The binder covers a mixed surface on a PUA domain-containing protein from Phycisphaerae: a helix near the start of the chain, with oily residues along its exposed side and basic ones at its edge, and beside it strands, loops and the tail end of the chain. PUA domains are best known as RNA-binding modules. Every structure and outcome described here comes from computer prediction, and none has been tested in the laboratory.

Target sequence: MSEHLTSRKCWIAHTLRSRGKLIIDDGARIALCEHGKSLLPSGITAVDGTFRKGDTVAVLDRQGREIARGMTNYSAAQVLKIKGLKSTQIAKALGESPYDEVIHRNNMTLR
Starting binder sequence: SEREEFEEEKSELRLIRRFARNRLSDAEREARRNGTEGSRRFRRARRRYRAEESMAARNLAEVIAEEAAAQ

Computed backbone of the complex, before any changes:
Amino acid sequence: MSEHLTSRKCWIAHTLRSRGKLIIDDGARIALCEHGKSLLPSGITAVDGTFRKGDTVAVLDRQGREIARGMTNYSAAQVLKIKGLKSTQIAKALGESPYDEVIHRNNMTLR
Amino acid sequence: SEREEFEEEKSELRLIRRFARNRLSDAEREARRNGTEGSRRFRRARRRYRAEESMAARNLAEVIAEEAAAQ
């Protein structure tokens, strides 16, 4: 394999390195994988790691399998406050609601 | 398979390019709102995101060319 191809794969892996994990319920898994939907707070059951807005995070099913990876609109601390809530409740929980989605469908790749 | 590897790399590179564009847009919006467009912190972030977008675009073009050559 050429040095350039190896360098490209390393750059991709580093650039997309997840900074944390979001565990989702079966309804959210189906919504993401079968219907191309964004990840909403209501579908999140657990948060692992420390990450900031704009970081790449892994999305895991209940068995711990990575099913997606994407850019989070909220930090880990923020997701902990809003997980399980409807998007209409985000402003009450955080004092602001710049995004309805934790990860927009256009900002994730399915695994 | 070789086809699956090309598709995976293209998908990942398109995602990285989209991330860089989104992060740049967010940084510009925040800097405009706060009046910090001249700050070193903002200029460094803008340079970083522009570089990431450019690198992703170049790598994507290379993968596409390699895929075409393999067919």

On the target, Trp11, Ile12, Thr15 and Leu16 form the oily stretch, with Arg8 and Lys9 close by. Gly54, Thr56, Gly70 and Met71 lie on strands, Asn106 and Asn107 in a loop, and Arg111 at the chain's end. The binder, a 71-residue minibinder, meets them with two helices. From helix 1, Leu13, Ile16 and Phe19 supply oily contacts, Glu9 and Glu12 pair with Arg8 and Arg111, and Arg23 hydrogen-bonds to the backbone of Gly54. From helix 2, Met55 and Ala56 touch Trp11, while Glu62 and Glu66 pair with Arg8. The starting design is the first baseline, and each step tries two mutations together on the current one.

### Step 1: L13S and A56W

Together, L13S on helix 1 and A56W on helix 2 are predicted to weaken binding greatly, so the baseline stays. Leu13 contacts Trp11 and Ile12 of the target; Ser13 keeps only a trace of contact with Ile12. Trp56 reaches both residues where Ala56 touches Trp11 alone, but Ile16 loses Trp11 and Glu12 loses its salt bridge to Arg111. One likely factor is that small, polar serine fills an oily contact poorly.

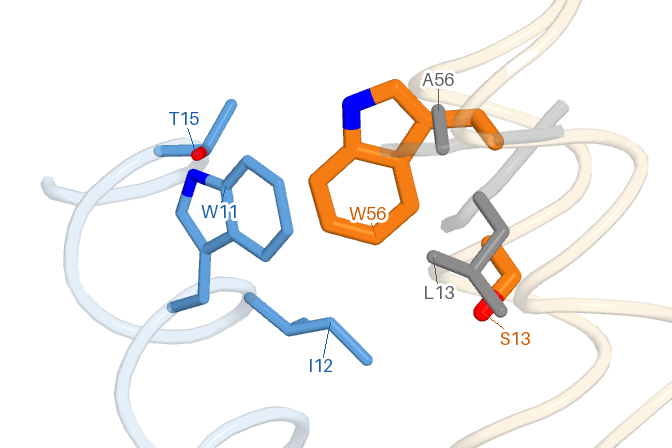
Close-up of A56W and L13S with target residues Trp11, Ile12 and Thr15; the old side chains are gray, the new ones orange and the target's residues blue. In every panel, a dashed line is a polar contact in that particular model; the discussion ignores those that don't recur across predictions.

### Step 2: E5D and R23F

E5D and R23F, both on helix 1, are predicted to leave binding about unchanged, and neither is carried forward. Residue 5 has no steady target contact in either form. Arg23 gives up its hydrogen bond to the backbone of Gly54, and Phe23 rests against Gly54 and Met71 instead. The new oily contact may roughly offset the lost polar one. Glu12 also loses its salt bridge to Arg111, here without a clear predicted cost.

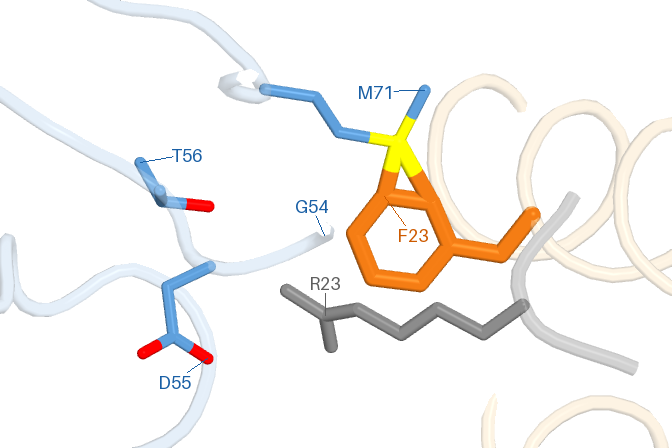
Close-up of R23F with target residues Gly54, Asp55, Thr56 and Met71.

### Step 3: E52D and A56M

With E52D and A56M on helix 2, the design is predicted to weaken in binding, and the baseline holds. Glu52 makes only marginal contact with Trp11, and Asp52 makes none that lasts. Met56 still covers Trp11, as Ala56 does, but Leu13 loses its own contact there. Perhaps the bulkier methionine takes room on Trp11 that Leu13 otherwise uses.

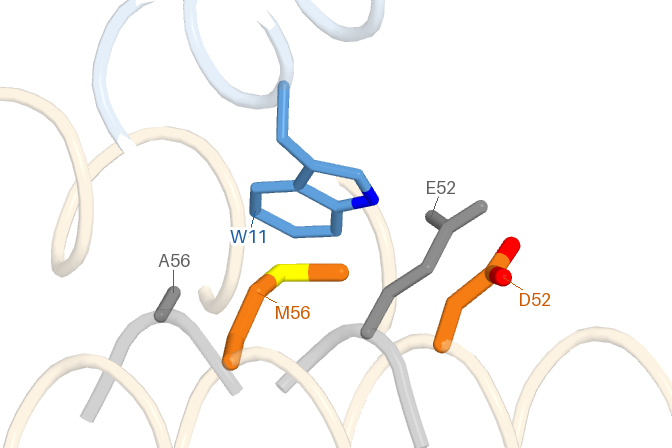
Close-up of A56M and E52D with target residue Trp11.

### Step 4: L13K and F19Y

L13K and F19Y on helix 1 are predicted to weaken binding greatly; the baseline is kept. In it, Leu13 lies on Trp11 and Ile12, while Phe19 touches Leu16, Thr56, Gly70, Met71 and Asn107. The model finds no placement of the variant it can trust, so new contacts cannot be read. A charged lysine is an unlikely match for the oily surface facing residue 13, though the pair cannot be separated.

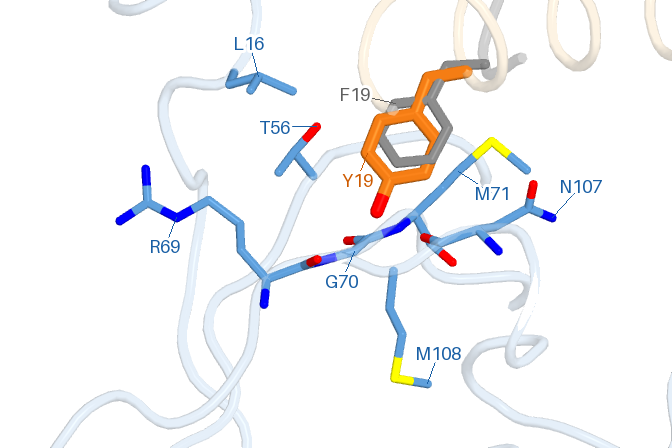
Close-up of F19Y, the variant laid onto the earlier design's pose, with target residues Leu16, Thr56, Arg69, Gly70, Met71, Asn107 and Met108.

### Step 5: E12F and R23F

E12F joins R23F on helix 1, and the pair is predicted to weaken binding, leaving the baseline in place. Glu12 touches Ile12 and Leu16 and forms a salt bridge with Arg111. Phe12 keeps the two oily contacts but, being uncharged, cannot keep the salt bridge. Phe23 trades the hydrogen bond to Gly54's backbone for contact with Lys53 and Gly54. Several neighboring contacts also go, including Glu62's hydrogen bond to His4.

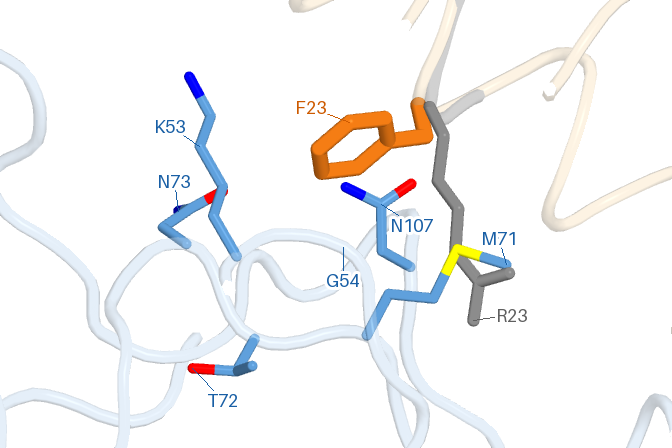
Close-up of R23F, the old binder laid onto the new pose, with target residues Lys53, Gly54, Met71, Thr72, Asn73 and Asn107.

### Step 6: F19T and M55R

F19T on helix 1 and M55R on helix 2 are predicted to strengthen binding, and both are carried into the new baseline. Thr19 retains only Met71 of the five target residues Phe19 touches. Arg55 still lies against Trp11, as Met55 does, and Leu15 gains contact with Leu16. The contact list, shorter at residue 19, does not explain the gain, nor does it show which mutation matters.

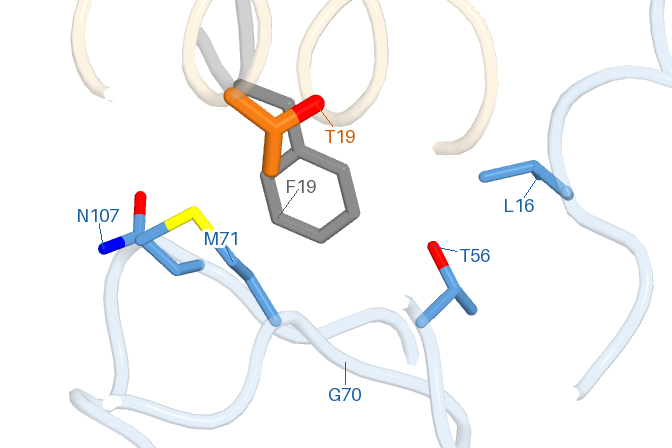
Close-up of F19T with target residues Leu16, Thr56, Gly70, Met71 and Asn107.

### Step 7: L15S and E66F

Tried on the new baseline, L15S on helix 1 and E66F on helix 2 are predicted to weaken binding greatly and are dropped. Leu15 contacts Leu16, Asn107, Met108 and Thr109; Glu66 has a salt bridge with Arg8. No dependable pose emerges for the variant. Both changes plausibly hurt, since serine offers little oily surface and phenylalanine has no charge to offer Arg8.

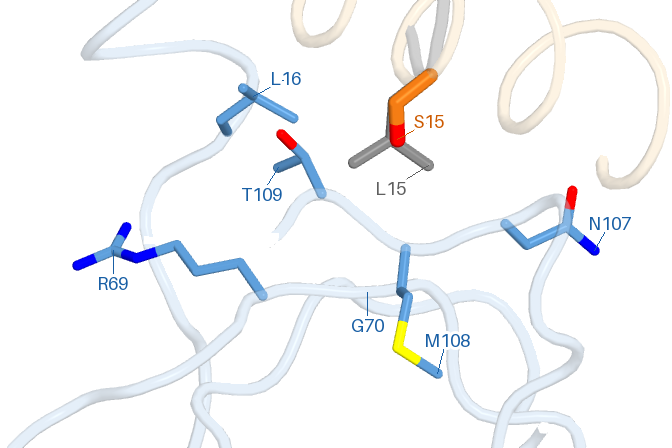
Close-up of L15S, the variant laid onto the earlier design's pose, with target residues Leu16, Arg69, Gly70, Asn107, Met108 and Thr109.

### Step 8: L13Y and D26V

The helix 1 mutations L13Y and D26V are predicted to weaken binding greatly, so the baseline is unchanged. Tyr13 actually gains contacts: Leu13 now touches only Ile12, whereas tyrosine adds Trp11 and Arg8, the latter with a hydrogen bond. Val26, however, has no steady partner, while Asp26 pairs with Lys53. Losing that charge pair may contribute, as may the larger side chain at 13.

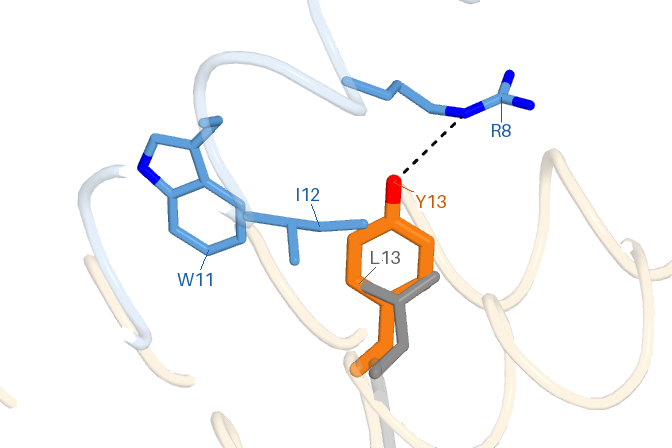
Close-up of L13Y with target residues Arg8, Trp11 and Ile12.

### Step 9: I16R and T19N

I16R and T19N, again on helix 1, are predicted to weaken binding greatly; the baseline remains. Ile16 contacts Trp11, Ile12, Thr15 and Leu16, and Thr19 touches Met71. Neither replacement holds a steady contact, and the whole binder shifts on the target. Putting a charged arginine in place of isoleucine on this oily patch is a probable reason, although Asn19 changes at the same time.

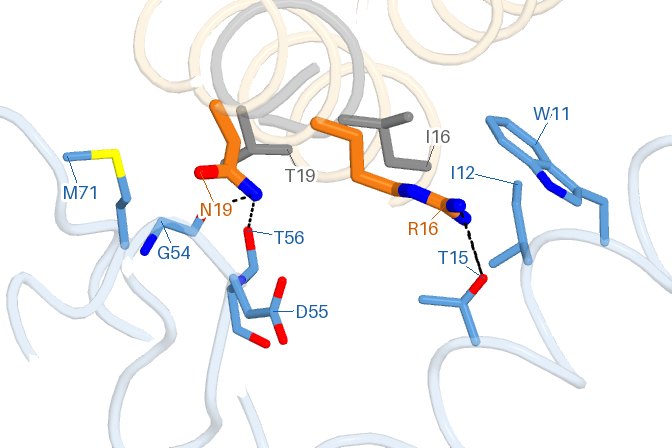
Close-up of I16R and T19N with target residues Trp11, Ile12, Thr15, Gly54, Asp55, Thr56 and Met71.

### Step 10: E9M and N22D

For E9M with N22D on helix 1, binding is predicted to weaken greatly, and the baseline carries on. Glu9 forms salt bridges with Arg8 and Lys9, and Asn22 touches Met71 and hydrogen-bonds to Asn107. The variant has no pose firm enough to interpret. Methionine cannot supply the negative charge that the two basic residues meet in Glu9, which may be part of the cause.

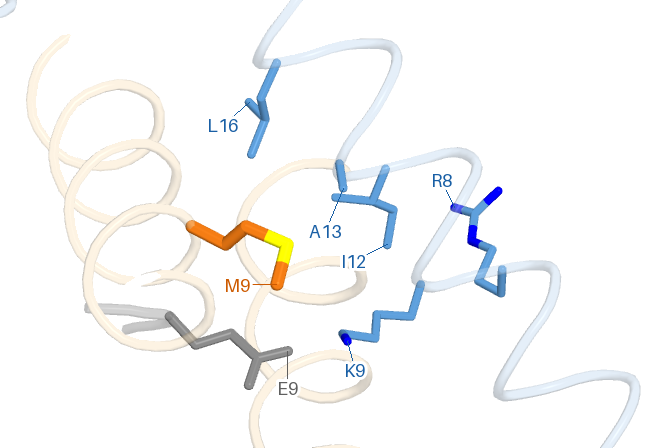
Close-up of E9M with target residues Arg8, Lys9, Ile12, Ala13 and Leu16.

### Step 11: E8R and D26W

E8R and D26W on helix 1 are predicted to strengthen binding, and both enter the baseline. Glu8 gives up a salt bridge with Arg111, and Arg8 of the binder finds no steady contact. Asp26 gives up its salt bridge with Lys53, but Trp26 covers Lys53, Gly54 and Met71 and hydrogen-bonds to Tyr99. The broad aromatic surface of tryptophan is the likelier source of the gain, though E8R is untested alone.

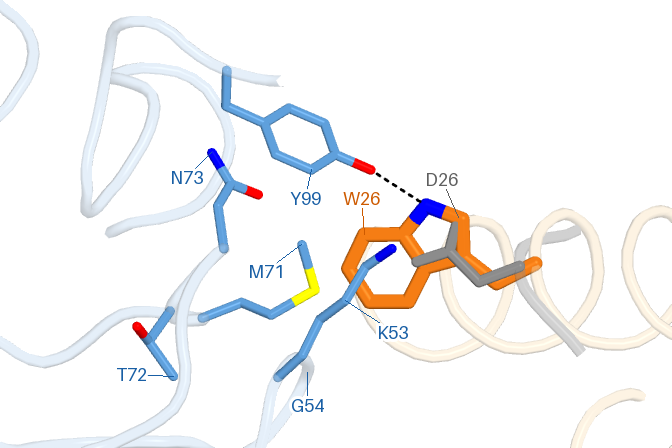
Close-up of D26W with target residues Lys53, Gly54, Met71, Thr72, Asn73 and Tyr99.

### Step 12: I16T and E62D

I16T on helix 1 and E62D on helix 2 are predicted to weaken binding greatly, and neither is kept. Ile16 contacts Trp11, Ile12, Thr15 and Leu16; Glu62 hydrogen-bonds to His4 and pairs with Arg8. The variant's placement is too uncertain to show what replaces these. Threonine is smaller and more polar than isoleucine, and so probably a poorer cover for the oily patch.

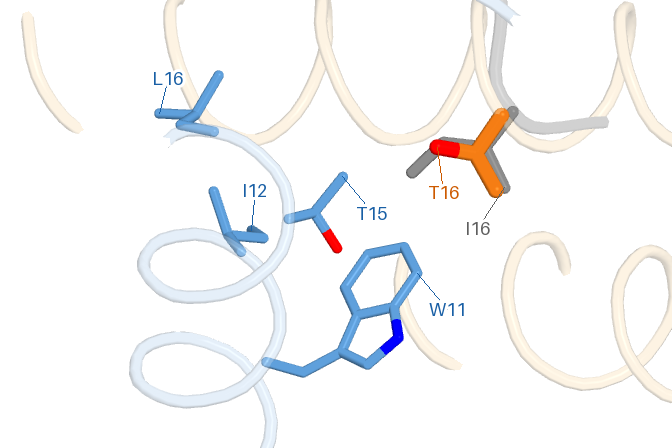
Close-up of I16T with target residues Trp11, Ile12, Thr15 and Leu16.

### Step 13: E12D and L13M

Two mild changes on helix 1, E12D and L13M, are predicted to weaken binding greatly, and the baseline stands. Asp12 keeps Ile12, Leu16 and the salt bridge to Arg111, and adds a hydrogen bond to Thr109. Met13 keeps Ile12 and adds Arg8 and Trp11. On paper nothing is lost, so the contacts do not account for this result.

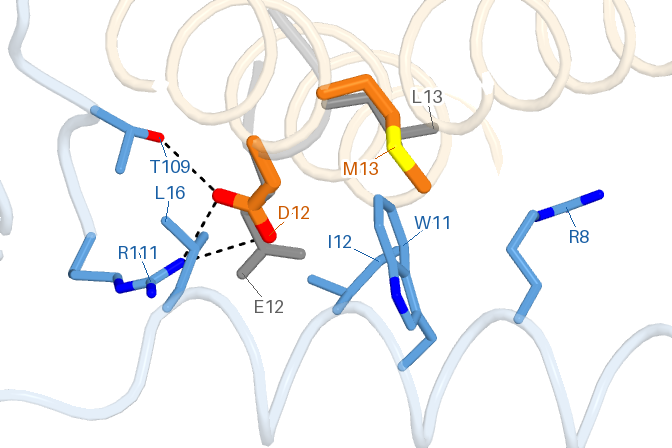
Close-up of E12D and L13M with target residues Arg8, Trp11, Ile12, Leu16, Thr109 and Arg111.

### Step 14: L15T and R55F

L15T on helix 1 and R55F on helix 2 are predicted to weaken binding greatly, which leaves the baseline as it is. Phe55 still rests on Trp11, just as Arg55 does. Thr15, by contrast, touches only Thr109, where Leu15 also reaches Leu16, Asn107 and Met108. The shorter side chain plausibly covers too little.

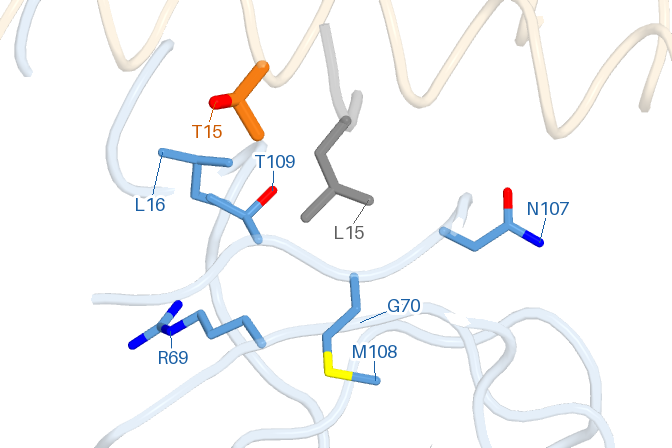
Close-up of L15T with target residues Leu16, Arg69, Gly70, Asn107, Met108 and Thr109.

### Step 15: E9W and I16L

E9W and I16L, both on helix 1, are predicted to weaken binding greatly and go no further. Leu16 of the binder touches the same four target residues as Ile16. Trp9 sits on Leu5 and Lys9, whereas Glu9 contacts Ile12 and forms a salt bridge with Arg8. The lost charge pair is one candidate reason, but a subtle misfit at 16 is not excluded.

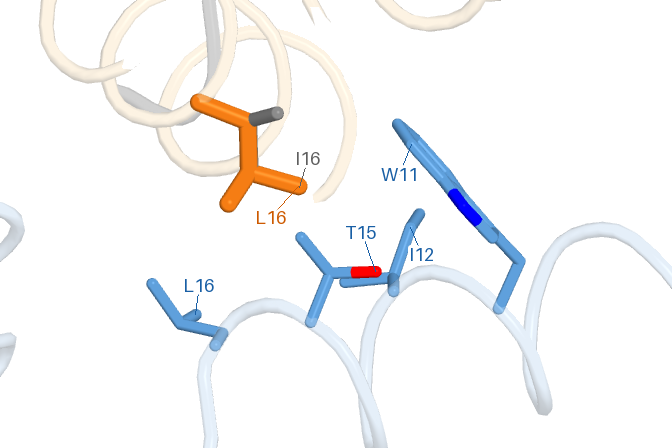
Close-up of I16L with target residues Trp11, Ile12, Thr15 and Leu16.

### Step 16: W26Q and N59E

W26Q on helix 1, paired with N59E on helix 2, is predicted to weaken binding, and the baseline persists. Trp26 covers Lys53, Gly54 and Met71 and hydrogen-bonds to Tyr99; Gln26 barely grazes Lys53. Glu59 stays against Arg8 and adds a salt bridge. Losing the large aromatic surface at 26 probably outweighs that added charge pair.

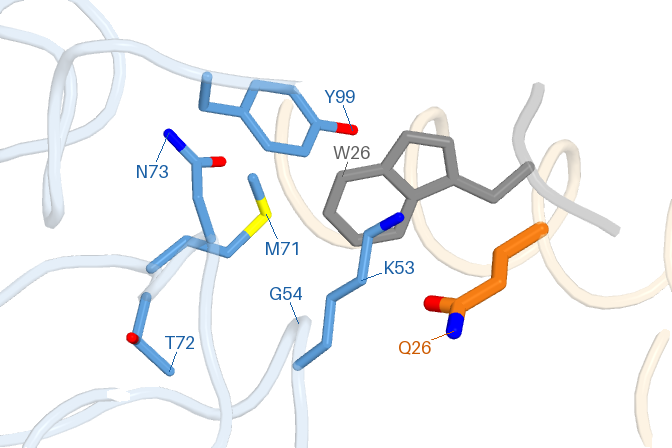
Close-up of W26Q with target residues Lys53, Gly54, Met71, Thr72, Asn73 and Tyr99.

### Step 17: L15Q and N22M

L15Q and N22M on helix 1 are predicted to weaken binding greatly, so the baseline is retained. Gln15 still touches Asn107 and Met108 and hydrogen-bonds to Thr109 and to Asn107's backbone, but it loses Leu16. Met22 keeps Met71 but not the hydrogen bond to Asn107. Polar glutamine may suit the oily part of this site less well than leucine.

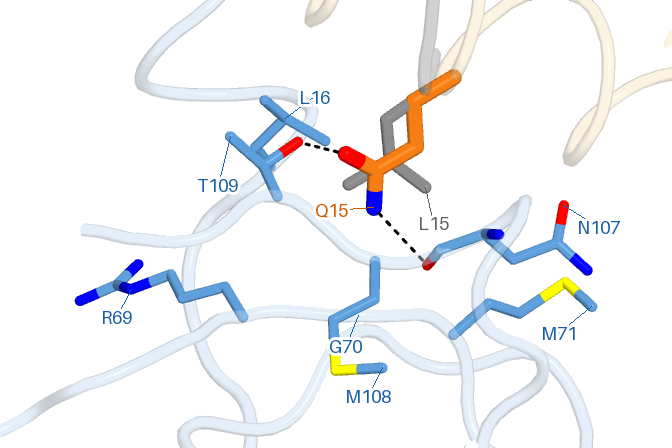
Close-up of L15Q with target residues Leu16, Arg69, Gly70, Met71, Asn107, Met108 and Thr109.

### Step 18: L13P and L15S

L13P and L15S on helix 1 are predicted to weaken binding greatly, and the baseline continues. Leu13 touches Ile12, and Leu15 contacts Leu16, Asn107, Met108 and Thr109. The model cannot place the variant reliably. Proline tends to disrupt a helix, which could disturb the many contacts helix 1 makes, and serine again removes oily surface.

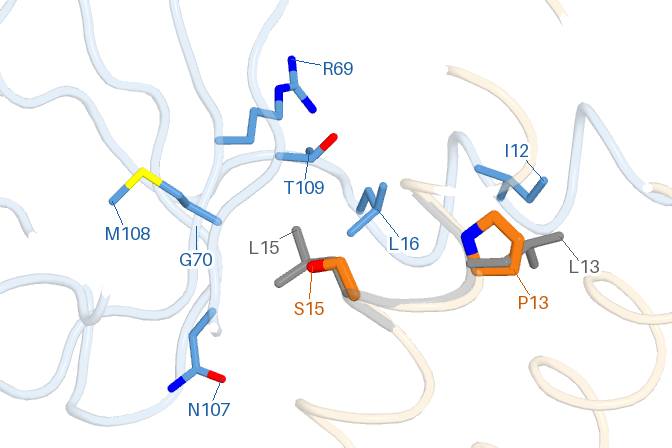
Close-up of L15S and L13P, the variant laid onto the earlier design's pose, with target residues Ile12, Leu16, Arg69, Gly70, Asn107, Met108 and Thr109.

### Step 19: E12F and R55E

E12F on helix 1 and R55E on helix 2 are predicted to weaken binding; the baseline is not replaced. Phe12 holds Ile12 and Leu16 and adds Thr109, but the salt bridge to Arg111 is gone. Glu55 remains against Trp11, as Arg55 does. The missing charge pair at 12 may matter more than the extra contact.

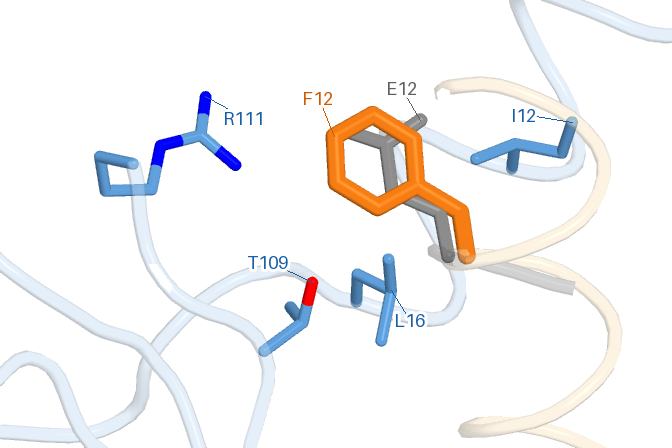
Close-up of E12F with target residues Ile12, Leu16, Thr109 and Arg111.

### The final design

The best design is the baseline set at step 11. It carries F19T, M55R, E8R and D26W, and is predicted to strengthen binding greatly relative to the start.

Final binder sequence: SEREEFEREKSELRLIRRTARNRLSWAEREARRNGTEGSRRFRRARRRYRAEESRAARNLAEVIAEEAAAQ

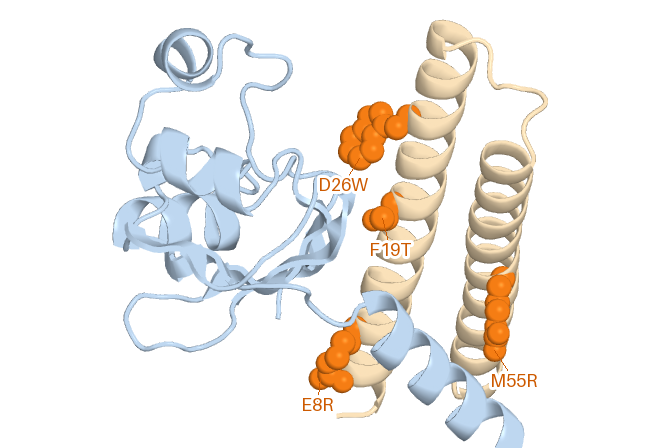
The whole final complex, with the target pale blue, the binder pale orange and the side chains that differ from the start shown as orange spheres.

### What this target wants from a binder

The predictions favor an oily core on helix 1. Ile16 covers Trp11, Ile12, Thr15 and Leu16, and Leu15 covers Leu16 and the stretch from Asn107 to Thr109. Every replacement tried at 13, 15 or 16 belongs to a pair predicted to be much weaker, including similar side chains such as L13M and I16L. Leucine, leucine and isoleucine are therefore the safest choices, and polar or charged substitutes are best avoided.

Around that core, the target's basic residues favor acids: Glu9, Glu62 and Glu66 facing Arg8, and Glu12 facing Arg111. Changes at these positions accompany weaker predictions, though always beside a second mutation, and step 2 loses the Arg111 pair without a clear cost.

Position 26 favors a large aromatic. Tryptophan arrives with a predicted gain, and both valine in place of aspartate and glutamine in place of tryptophan come with losses. Threonine at 19 and arginine at 55 also arrive with a gain, but their separate shares are unknown. At 56, small alanine looks preferable to tryptophan or methionine. Asn22, which touches Met71 and hydrogen-bonds to Asn107, is best left alone, while Arg23 may tolerate phenylalanine. Since no mutation is tested by itself, these are preferences to test, not rules.